Biochemist: How does a small protein grip a surface where greasy helical side chains lie among charged groups and polar loops? That is the problem posed by this site on a death-on-curing family protein from Deinococci.

The target sequence is: MALPSASFFYRYKGHRYPTGKLVVTLHHNALVRFGGLEGIRDAAALQSALSAPIASAGGADAYPTFFTKVAALGFRLARNHAFHDANKRTAWLAVETTLHANGYYISRPALEIEDMMVLMAAGYLSLEGFRAFLLMACNQDYTDPHL

The starting minibinder is: SVEDELMEILSKKPYGRVMKFFFEPLVEKARSGRPINIDGVKALHHLLKDLGQPEAIELLKRFLKKNGVSEKLIED

Modelled complex:
Amino acid sequence: MALPSASFFYRYKGHRYPTGKLVVTLHHNALVRFGGLEGIRDAAALQSALSAPIASAGGADAYPTFFTKVAALGFRLARNHAFHDANKRTAWLAVETTLHANGYYISRPALEIEDMMVLMAAGYLSLEGFRAFLLMACNQDYTDPHL
Amino acid sequence: SVEDELMEILSKKPYGRVMKFFFEPLVEKARSGRPINIDGVKALHHLLKDLGQPEAIELLKRFLKKNGVSEKLIED
């Protein structure tokens, strides 16, 4: 059964981005498979992550391109500890689901993705590095400034 | 070759898959005679530095020198 699209995504500047309902649903699903303490630990941290695609700085988007917006979403979810557990897995599911909803698909090995998420959550992979990973993993030119 | 030596060292490291992921496109550009991507060099260097990989950083410097890229990109 396909997920309901209208309540899980919103549209902004030509792309779809996840709602809090989607991210909380993905969090619940991650815990069903792998265990851990369910729930939101820090609601402000969750809202900060969810608002990354529309965040503004100096009257313009803080993250001006689609891949930068998605990278910022995942970066904040993985690092801000919005949930008690499963923050990295929830962050990845949110990123992957958002990319899929916009016609981008990742085919990288699960172990590589896991390593990437662990390093990012630990502070060893910058936002720019994560953006580059997403672009390359979607077979896009990460030197293109418009992506 | 310096490329092969760096790849071999990274293969033995924790999180080597990530470090190799960032290095492989640089090698591809170099071997095809195309300009090496500066942002990719900086991303790999940042990762190697934070993970305490001085041997890999020295090999990266040799790779950059071999390919005519300024080592200043990965110095303070």
């Amino acid at each position: 059964m396909a997920l309901p699209s209208a309540s899980f995504f919103y549209r902004y500047k030509g792309h779809r981005y996840p709602t809090g309902k989607l991210v909380v649903t993905l969090h619940h699903n991650a815990l069903v498979r792998f265990g851990g303490l369910e729930g939101i630990r820090d609601a402000a941290a969750l809202q900060s992550a969810l608002s990354a695609p529309i965040a503004s700085a100096g009257g313009a988007d803080a993250y001006p391109t689609f891949f930068t917006k998605v990278a910022a979403l995942g970066f904040r979810l993985a690092r801000n500890h919005a949930f008690h557990d499963a923050n990295k897995r929830t962050a990845w599911l949110a990123v992957e689901t958002t990319l899929h909803a916009n016609g981008y698909y990742i085919s990288r090995p699960a172990l590589e993705i896991e390593d990437m998420m662990v390093l990012m959550a630990a502070g060893y992979l910058s936002l720019e590095g994560f953006r580059a990973f997403l672009l390359m993993a979607c077979n896009q030119d990460y030197t293109d400034p418009h992506l | 070759s310096v490329e092969d030596e760096l790849m071999e060292i990274l293969s033995k490291k924790p999180y080597g898959r990530v470090m190799k992921f960032f290095f492989e496109p640089l090698v591809e550009k170099a071997r095809s005679g195309r300009p090496i991507n500066i942002d990719g060099v900086k991303a790999l260097h940042h990762l190697l530095k934070d993970l305490g990989q001085p041997e890999a950083i020295e090999l990266l410097k040799r790779f950059l020198k071999k390919n005519g890229v300024s080592e200043k990109l990965i110095e303070d």

Structural biologist: It has to cover the nonpolar surface without stranding polar groups away from water. Every structure and outcome here is a computed prediction, untested by experiment. The binder has 76 residues, and every residue we mention above 100 is the target's. Each trial is compared with the incumbent, the best design so far.

Biochemist: Binder Leu47, in helix 3, rests against target Tyr124. How does Leu47Tyr change predicted affinity?

Structural biologist: It probably lowers it sharply. No reliable bound arrangement emerges, perhaps because the larger, rigid ring cannot fit where leucine sits.

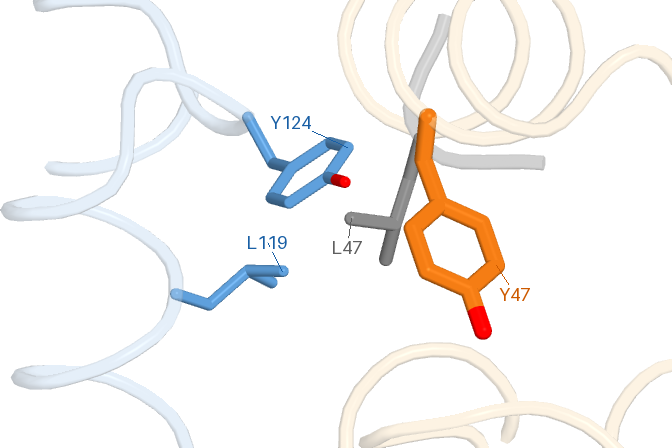
Leu47Tyr near target Leu119 and Tyr124, with the old side chain gray, the new one orange and target residues blue. Only one of the repeated predictions is pictured each time, with dashes for its possible hydrogen bonds; the discussion ignores those that don't recur across predictions.

Biochemist: Tyr15, in a binder loop, lies against target Asp115, Val118 and Leu119. Which direction does modelled binding move with Tyr15Phe?

Structural biologist: Nowhere; it stays about flat, and the incumbent remains. Phenylalanine touches the same residues, which suggests that the hydroxyl adds little.

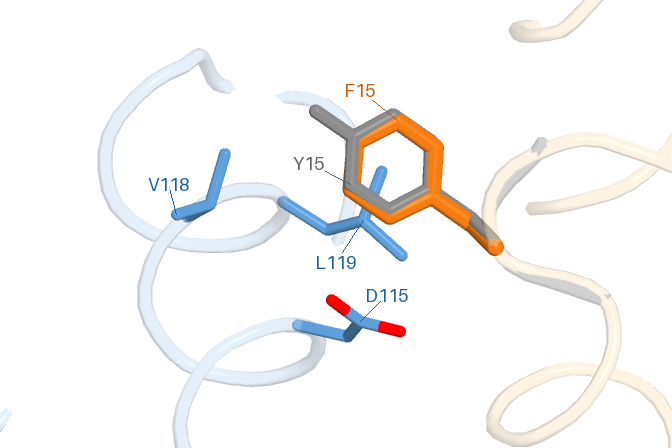
Tyr15Phe beside target Asp115, Val118 and Leu119.

Biochemist: Does predicted binding survive Tyr15Ile intact, with a branched side chain replacing the ring on that patch?

Structural biologist: No, it weakens greatly, and the binder has no dependable placement. Being hydrophobic is apparently not enough; the ring's reach and flat face probably matter.

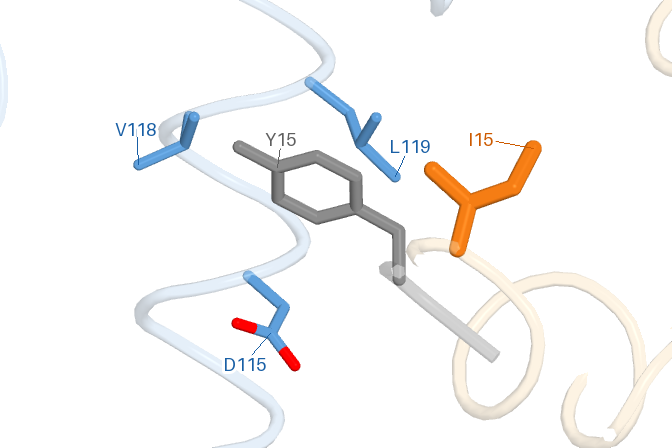
Tyr15Ile with target Asp115, Val118 and Leu119.

Biochemist: Val18, in binder helix 2, nestles against Asp115, Met116 and Leu119. In which direction does Val18Ser push binding?

Structural biologist: Steeply downward, by prediction, with no convincing complex. Serine is smaller and polar, so it likely leaves a gap and puts a hydroxyl against nonpolar surface.

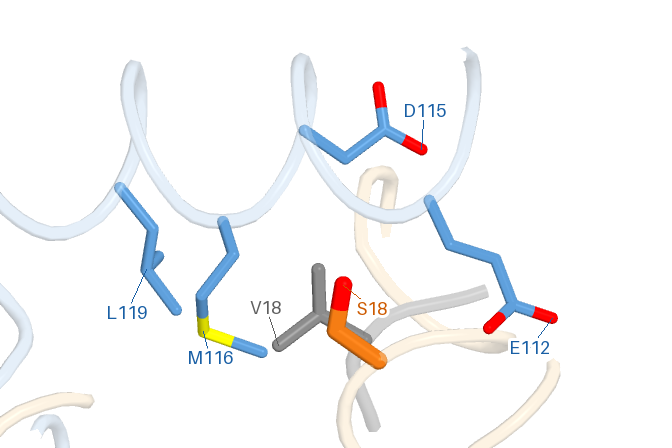
Val18Ser near target Glu112, Asp115, Met116 and Leu119.

Biochemist: Its neighbor Arg17 leans on target Leu111 and forms a salt bridge with Asp115. How does Arg17Lys change expected affinity?

Structural biologist: It probably lowers it a great deal. The docking becomes uncertain although the charge is kept, so arginine's length and broad guanidinium group may be what this spot needs.

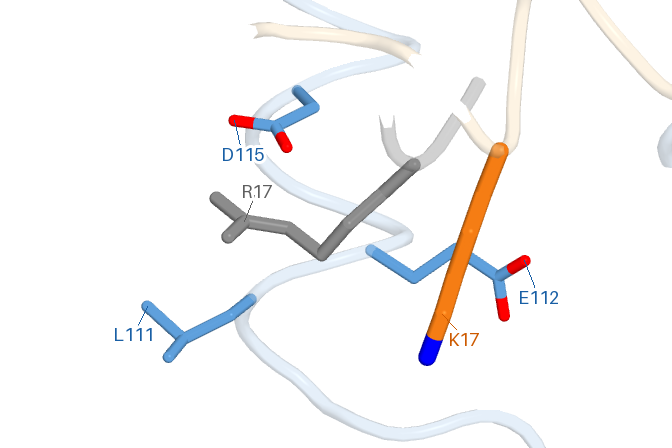
Arg17Lys beside target Leu111, Glu112 and Asp115.

Biochemist: Leu26, in helix 2, has no consistent target contact, while Leu47 touches Tyr124. Which direction does binding move with Leu26Gln plus Leu47Ile?

Structural biologist: Upward in the prediction, and this pair joins the incumbent. Gln26 grazes target Met136, and Ile47 settles against Leu119. Isoleucine's branching may suit that nonpolar surface, but neither swap can take the credit alone.

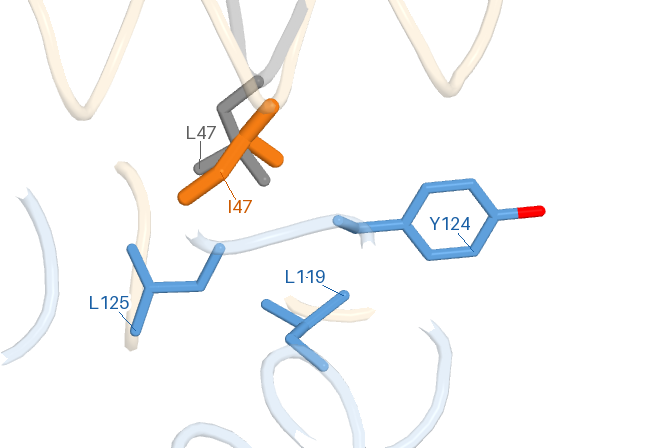
Leu47Ile among target Leu119, Tyr124 and Leu125.

Biochemist: Tyr15 covers Asp115, Val118 and Leu119, and Ala43 in helix 3 just brushes Leu125 and Gly129. Does binding survive Tyr15Val with Ala43Glu intact?

Structural biologist: No, it is predicted to weaken severely. Glu43 lies against Leu125 and Gly129 and hydrogen-bonds to Ser126, but Val15 reaches only Leu119. Binder Phe21 also loses Ala137, and Phe22 loses Ala132 and Phe133. Removing the ring is a plausible cause, given Tyr15Ile, though Glu43 may contribute.

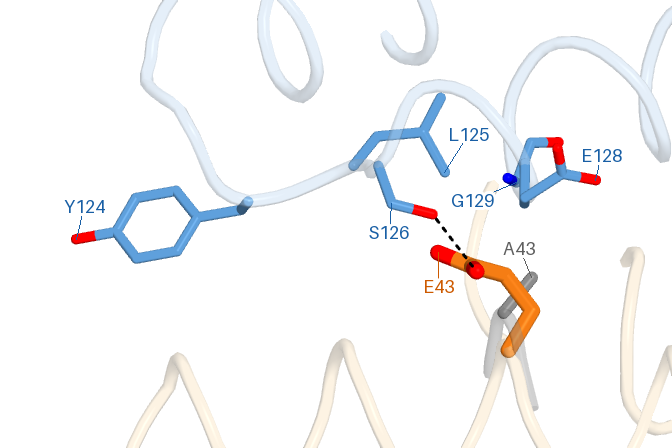
Ala43Glu near target Leu125, Ser126 and Gly129.

Biochemist: Phe21, in helix 2, spans target Arg108, Glu112, Phe133, Met136 and Ala137, and Ile47 meets Leu119. In which direction do Phe21Gln and Ile47Val push modelled binding?

Structural biologist: Far downward, leaving no trustworthy bound structure. Both swaps remove nonpolar bulk. I suspect the broadly engaged ring matters more, but this trial cannot separate them.

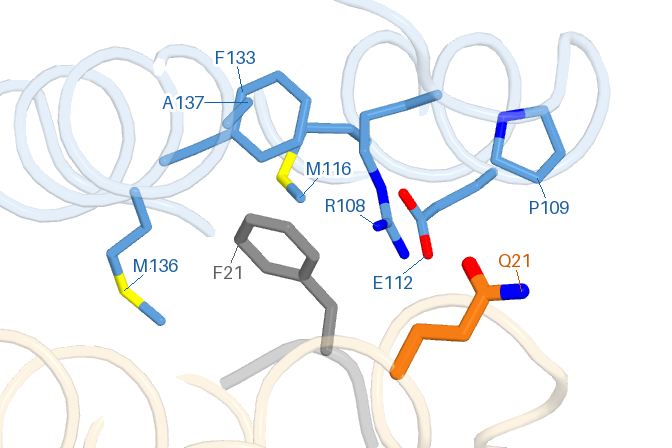
Phe21Gln, overlaid on the incumbent's pose, near target Arg108, Glu112, Phe133 and Met136.

Biochemist: His46, in helix 3, touches target Leu125 and Ser126 and hydrogen-bonds to the serine's backbone. How does His46Glu change predicted affinity?

Structural biologist: It probably raises it greatly, and Glu46 is carried forward. Glutamate hydrogen-bonds to both the backbone and the side chain of Ser126. A carboxylate can accept bonds from an amide and a hydroxyl at once, which likely suits this target loop.

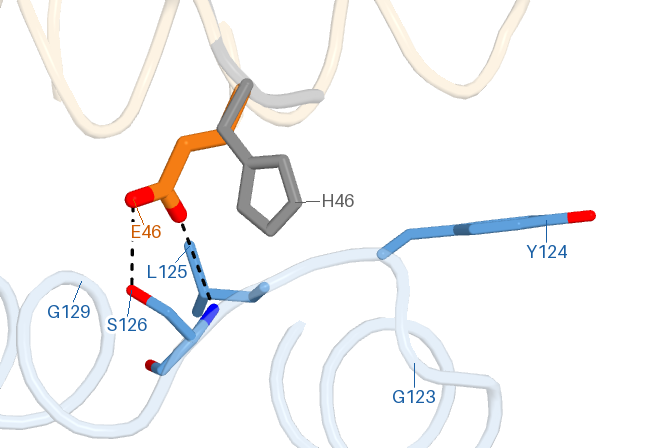
His46Glu beside target Tyr124, Leu125 and Ser126.

Biochemist: Arg17 holds Leu111 and Asp115, and Glu46 now holds Ser126. Which direction does computed binding move with Arg17Gly plus Glu46Asp?

Structural biologist: Sharply downward, and the binder cannot be placed with confidence. Glycine cannot make the salt bridge and may loosen helix 2, while aspartate may fall short of Ser126. Either could be responsible.

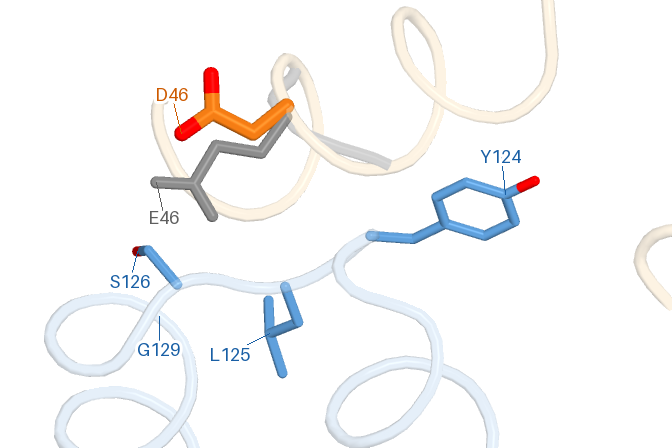
Glu46Asp, overlaid on the incumbent's pose, near target Leu125 and Ser126.

Biochemist: Val18 sits against Asp115, Met116 and Leu119, and binder loop residue Asn37 against Tyr142. Does predicted binding survive Val18His with Asn37Ile intact?

Structural biologist: No, it weakens drastically, with no credible docking. Histidine may be too large and polar for valine's place, and isoleucine gives up an amide capable of hydrogen bonding. Their separate costs are unknown.

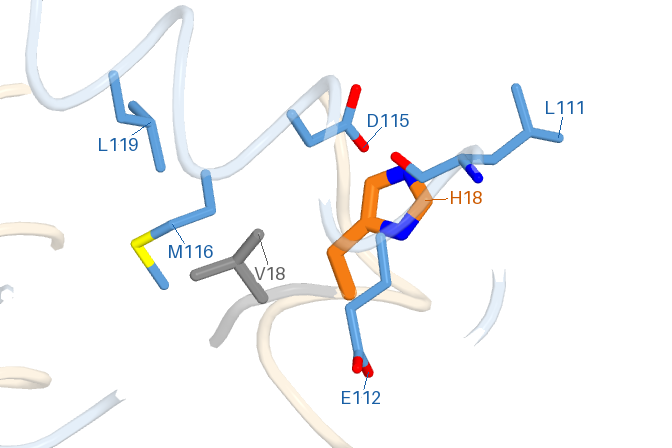
Val18His, overlaid on the incumbent's pose, near target Asp115, Met116 and Leu119.

Biochemist: In which direction does Arg17His push binding, given arginine's contact with Leu111 and its bridge to Asp115?

Structural biologist: Far downward, according to the prediction. His17 still touches Leu111 but loses the bridge, presumably because it is shorter and mostly uncharged. A new salt bridge from binder Asp39 to target Arg131 does not make up the difference.

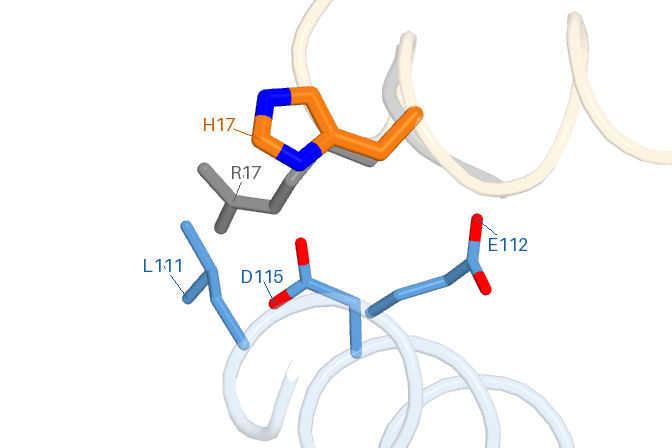
Arg17His with target Leu111, Glu112 and Asp115.

Biochemist: Gly40, in helix 3, scarcely reaches Met136, and Glu46 bonds to Ser126. How do Gly40Leu and Glu46Lys change expected affinity?

Structural biologist: They probably lower it steeply. Leu40 meets Met136 and Tyr142, while Lys46 leaves Ser126 to touch Tyr124 and hydrogen-bond to the Gly123 backbone. Phe21 loses Ala137, and Phe22 loses Ala132 and Phe133. Lysine cannot replace a hydrogen-bond acceptor, and leucine's bulk might also displace helix 2.

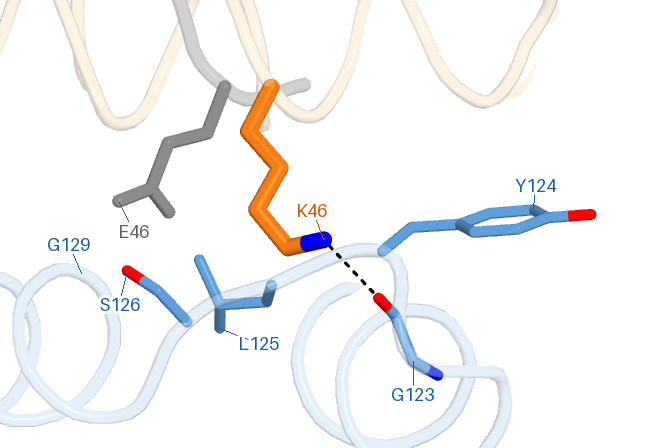
Glu46Lys near target Gly123, Tyr124 and Ser126.

Biochemist: Ile38, in helix 3, hydrogen-bonds through its backbone to Tyr142. Which direction does modelled binding move with Ile38Val plus Glu46Met, which replaces the partner of Ser126?

Structural biologist: A long way downward, with no well-defined complex. Methionine has the length but lacks the carboxylate, a likely cost, though the smaller valine could also disturb the binder's packing.

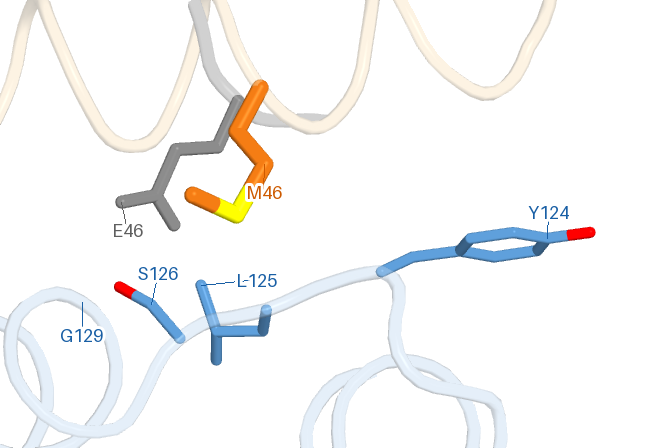
Glu46Met beside target Tyr124, Leu125 and Ser126.

Biochemist: Ile36, in the binder loop, also makes a backbone hydrogen bond to Tyr142. Does binding survive Ile36Val intact?

Structural biologist: No, it is expected to weaken. Val36 has no lasting target contact, and Asn37 stops resting on Tyr142, although binder Lys29 gains a salt bridge to Asp141. Since the lost bond involves the backbone, the effect is probably indirect, through the loop's shape.

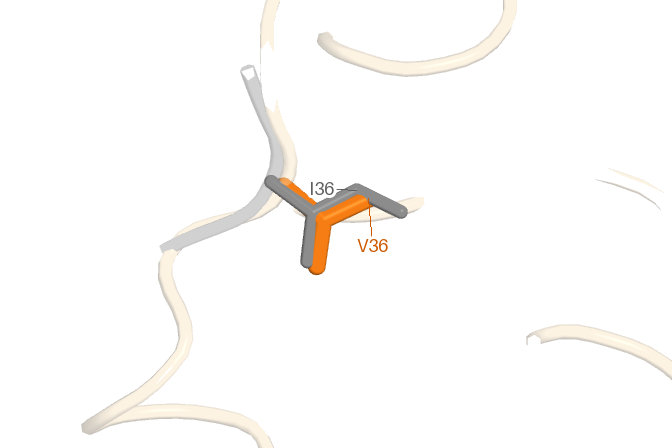
Ile36Val, with no target residue close enough to be drawn.

Biochemist: Asp39, in helix 3, lies against target Tyr142. In which direction does Asp39Leu push predicted binding?

Structural biologist: Upward, making this the incumbent. Leu39 contacts Thr143, binder Pro25 meets Gln140, and Lys29 hydrogen-bonds to the Gln140 backbone and pairs with Asp141. Packing is lost between Phe22 and Met116 and between Asn37 and Tyr142. Removing a negative charge may help the binder settle against this acidic loop, though the gain is hard to assign to any single contact.

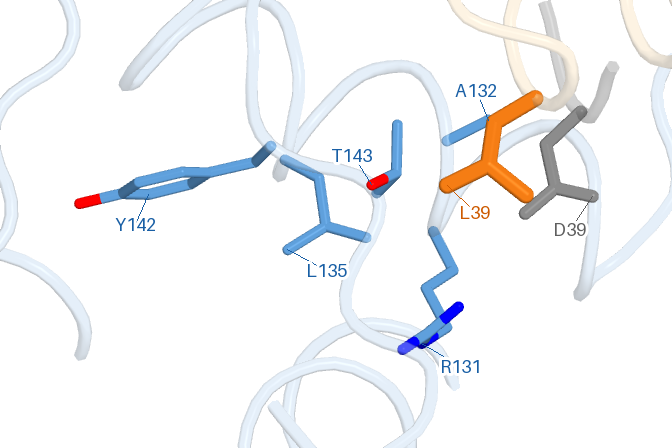
Asp39Leu near target Leu135, Tyr142 and Thr143.

Biochemist: Phe22, in helix 2, covers Ala132, Phe133 and Met136. How does Phe22Pro change computed affinity?

Structural biologist: It probably lowers it drastically, and no reliable complex remains. Proline removes the aromatic surface and likely distorts the helix that also carries Arg17, Val18 and Phe21.

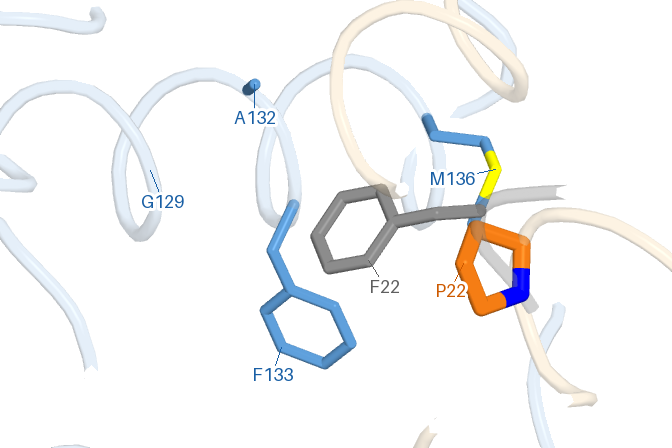
Phe22Pro beside target Ala132, Phe133 and Met136.

Biochemist: Asn37 now touches Met136 and Thr143 and hydrogen-bonds to the backbones of Gln140 and Tyr142. Leu51, in helix 3, rests on Tyr124. Which direction does binding move with Asn37Asp plus Leu51Gln?

Structural biologist: Downward, by prediction. Asp37 only touches Tyr142, and Gln51 has no steady partner. Leu39 gains Tyr142, but Pro25 and Lys29 lose their links to Gln140 and Asp141. Aspartate's side chain cannot donate hydrogen bonds as asparagine's does, and glutamine is less hydrophobic than leucine, so both swaps may contribute.

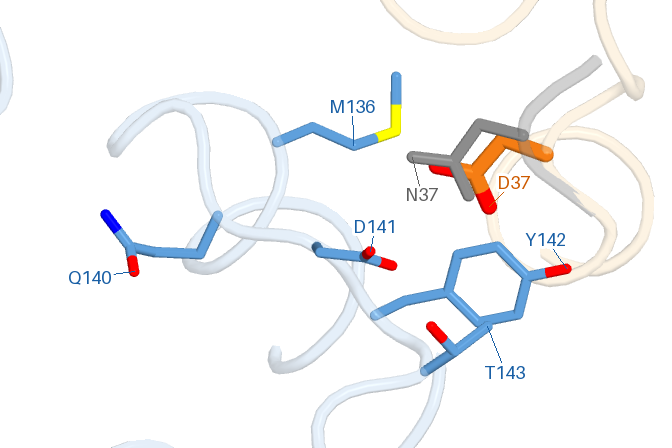
Asn37Asp among target Met136, Gln140, Asp141, Tyr142 and Thr143.

Biochemist: Which design comes out best overall?

Structural biologist: The one carrying Leu26Gln, Asp39Leu, His46Glu and Leu47Ile. It is predicted to bind far better than the start, with a confidently modelled interface.

Its sequence is: SVEDELMEILSKKPYGRVMKFFFEPQVEKARSGRPINILGVKALHEILKDLGQPEAIELLKRFLKKNGVSEKLIED

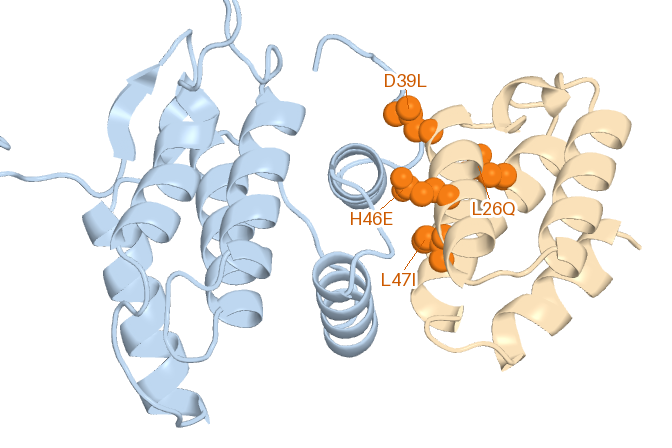
The final complex, with the target pale blue, the binder pale orange and side chains that differ from the start as orange spheres.

Biochemist: So what does this target want from a binder?

Structural biologist: The predictions favor a nonpolar core against the target's helices: an aromatic ring at binder position 15, a compact valine at 18 and, on less direct evidence, phenylalanines at 21 and 22. Ile47 and Leu51 extend that surface over Leu119, Leu125 and Tyr124.

Around it, they favor closely matched polar partners, above all arginine at 17 for Asp115 and glutamate at 46 for Ser126. Along the target loop from Gln140 to Thr143, they prefer leucine to aspartate at 39 and isoleucine to valine at 36. There Asn37 supplies hydrogen bonds, while Lys29 and Arg34 pair with Asp141.

They argue against losing the ring at 15, putting a polar residue at 18, proline at 22 or tyrosine at 47, and giving up Glu46. They also warn against treating like charges as interchangeable, since even lysine is a poor substitute for Arg17.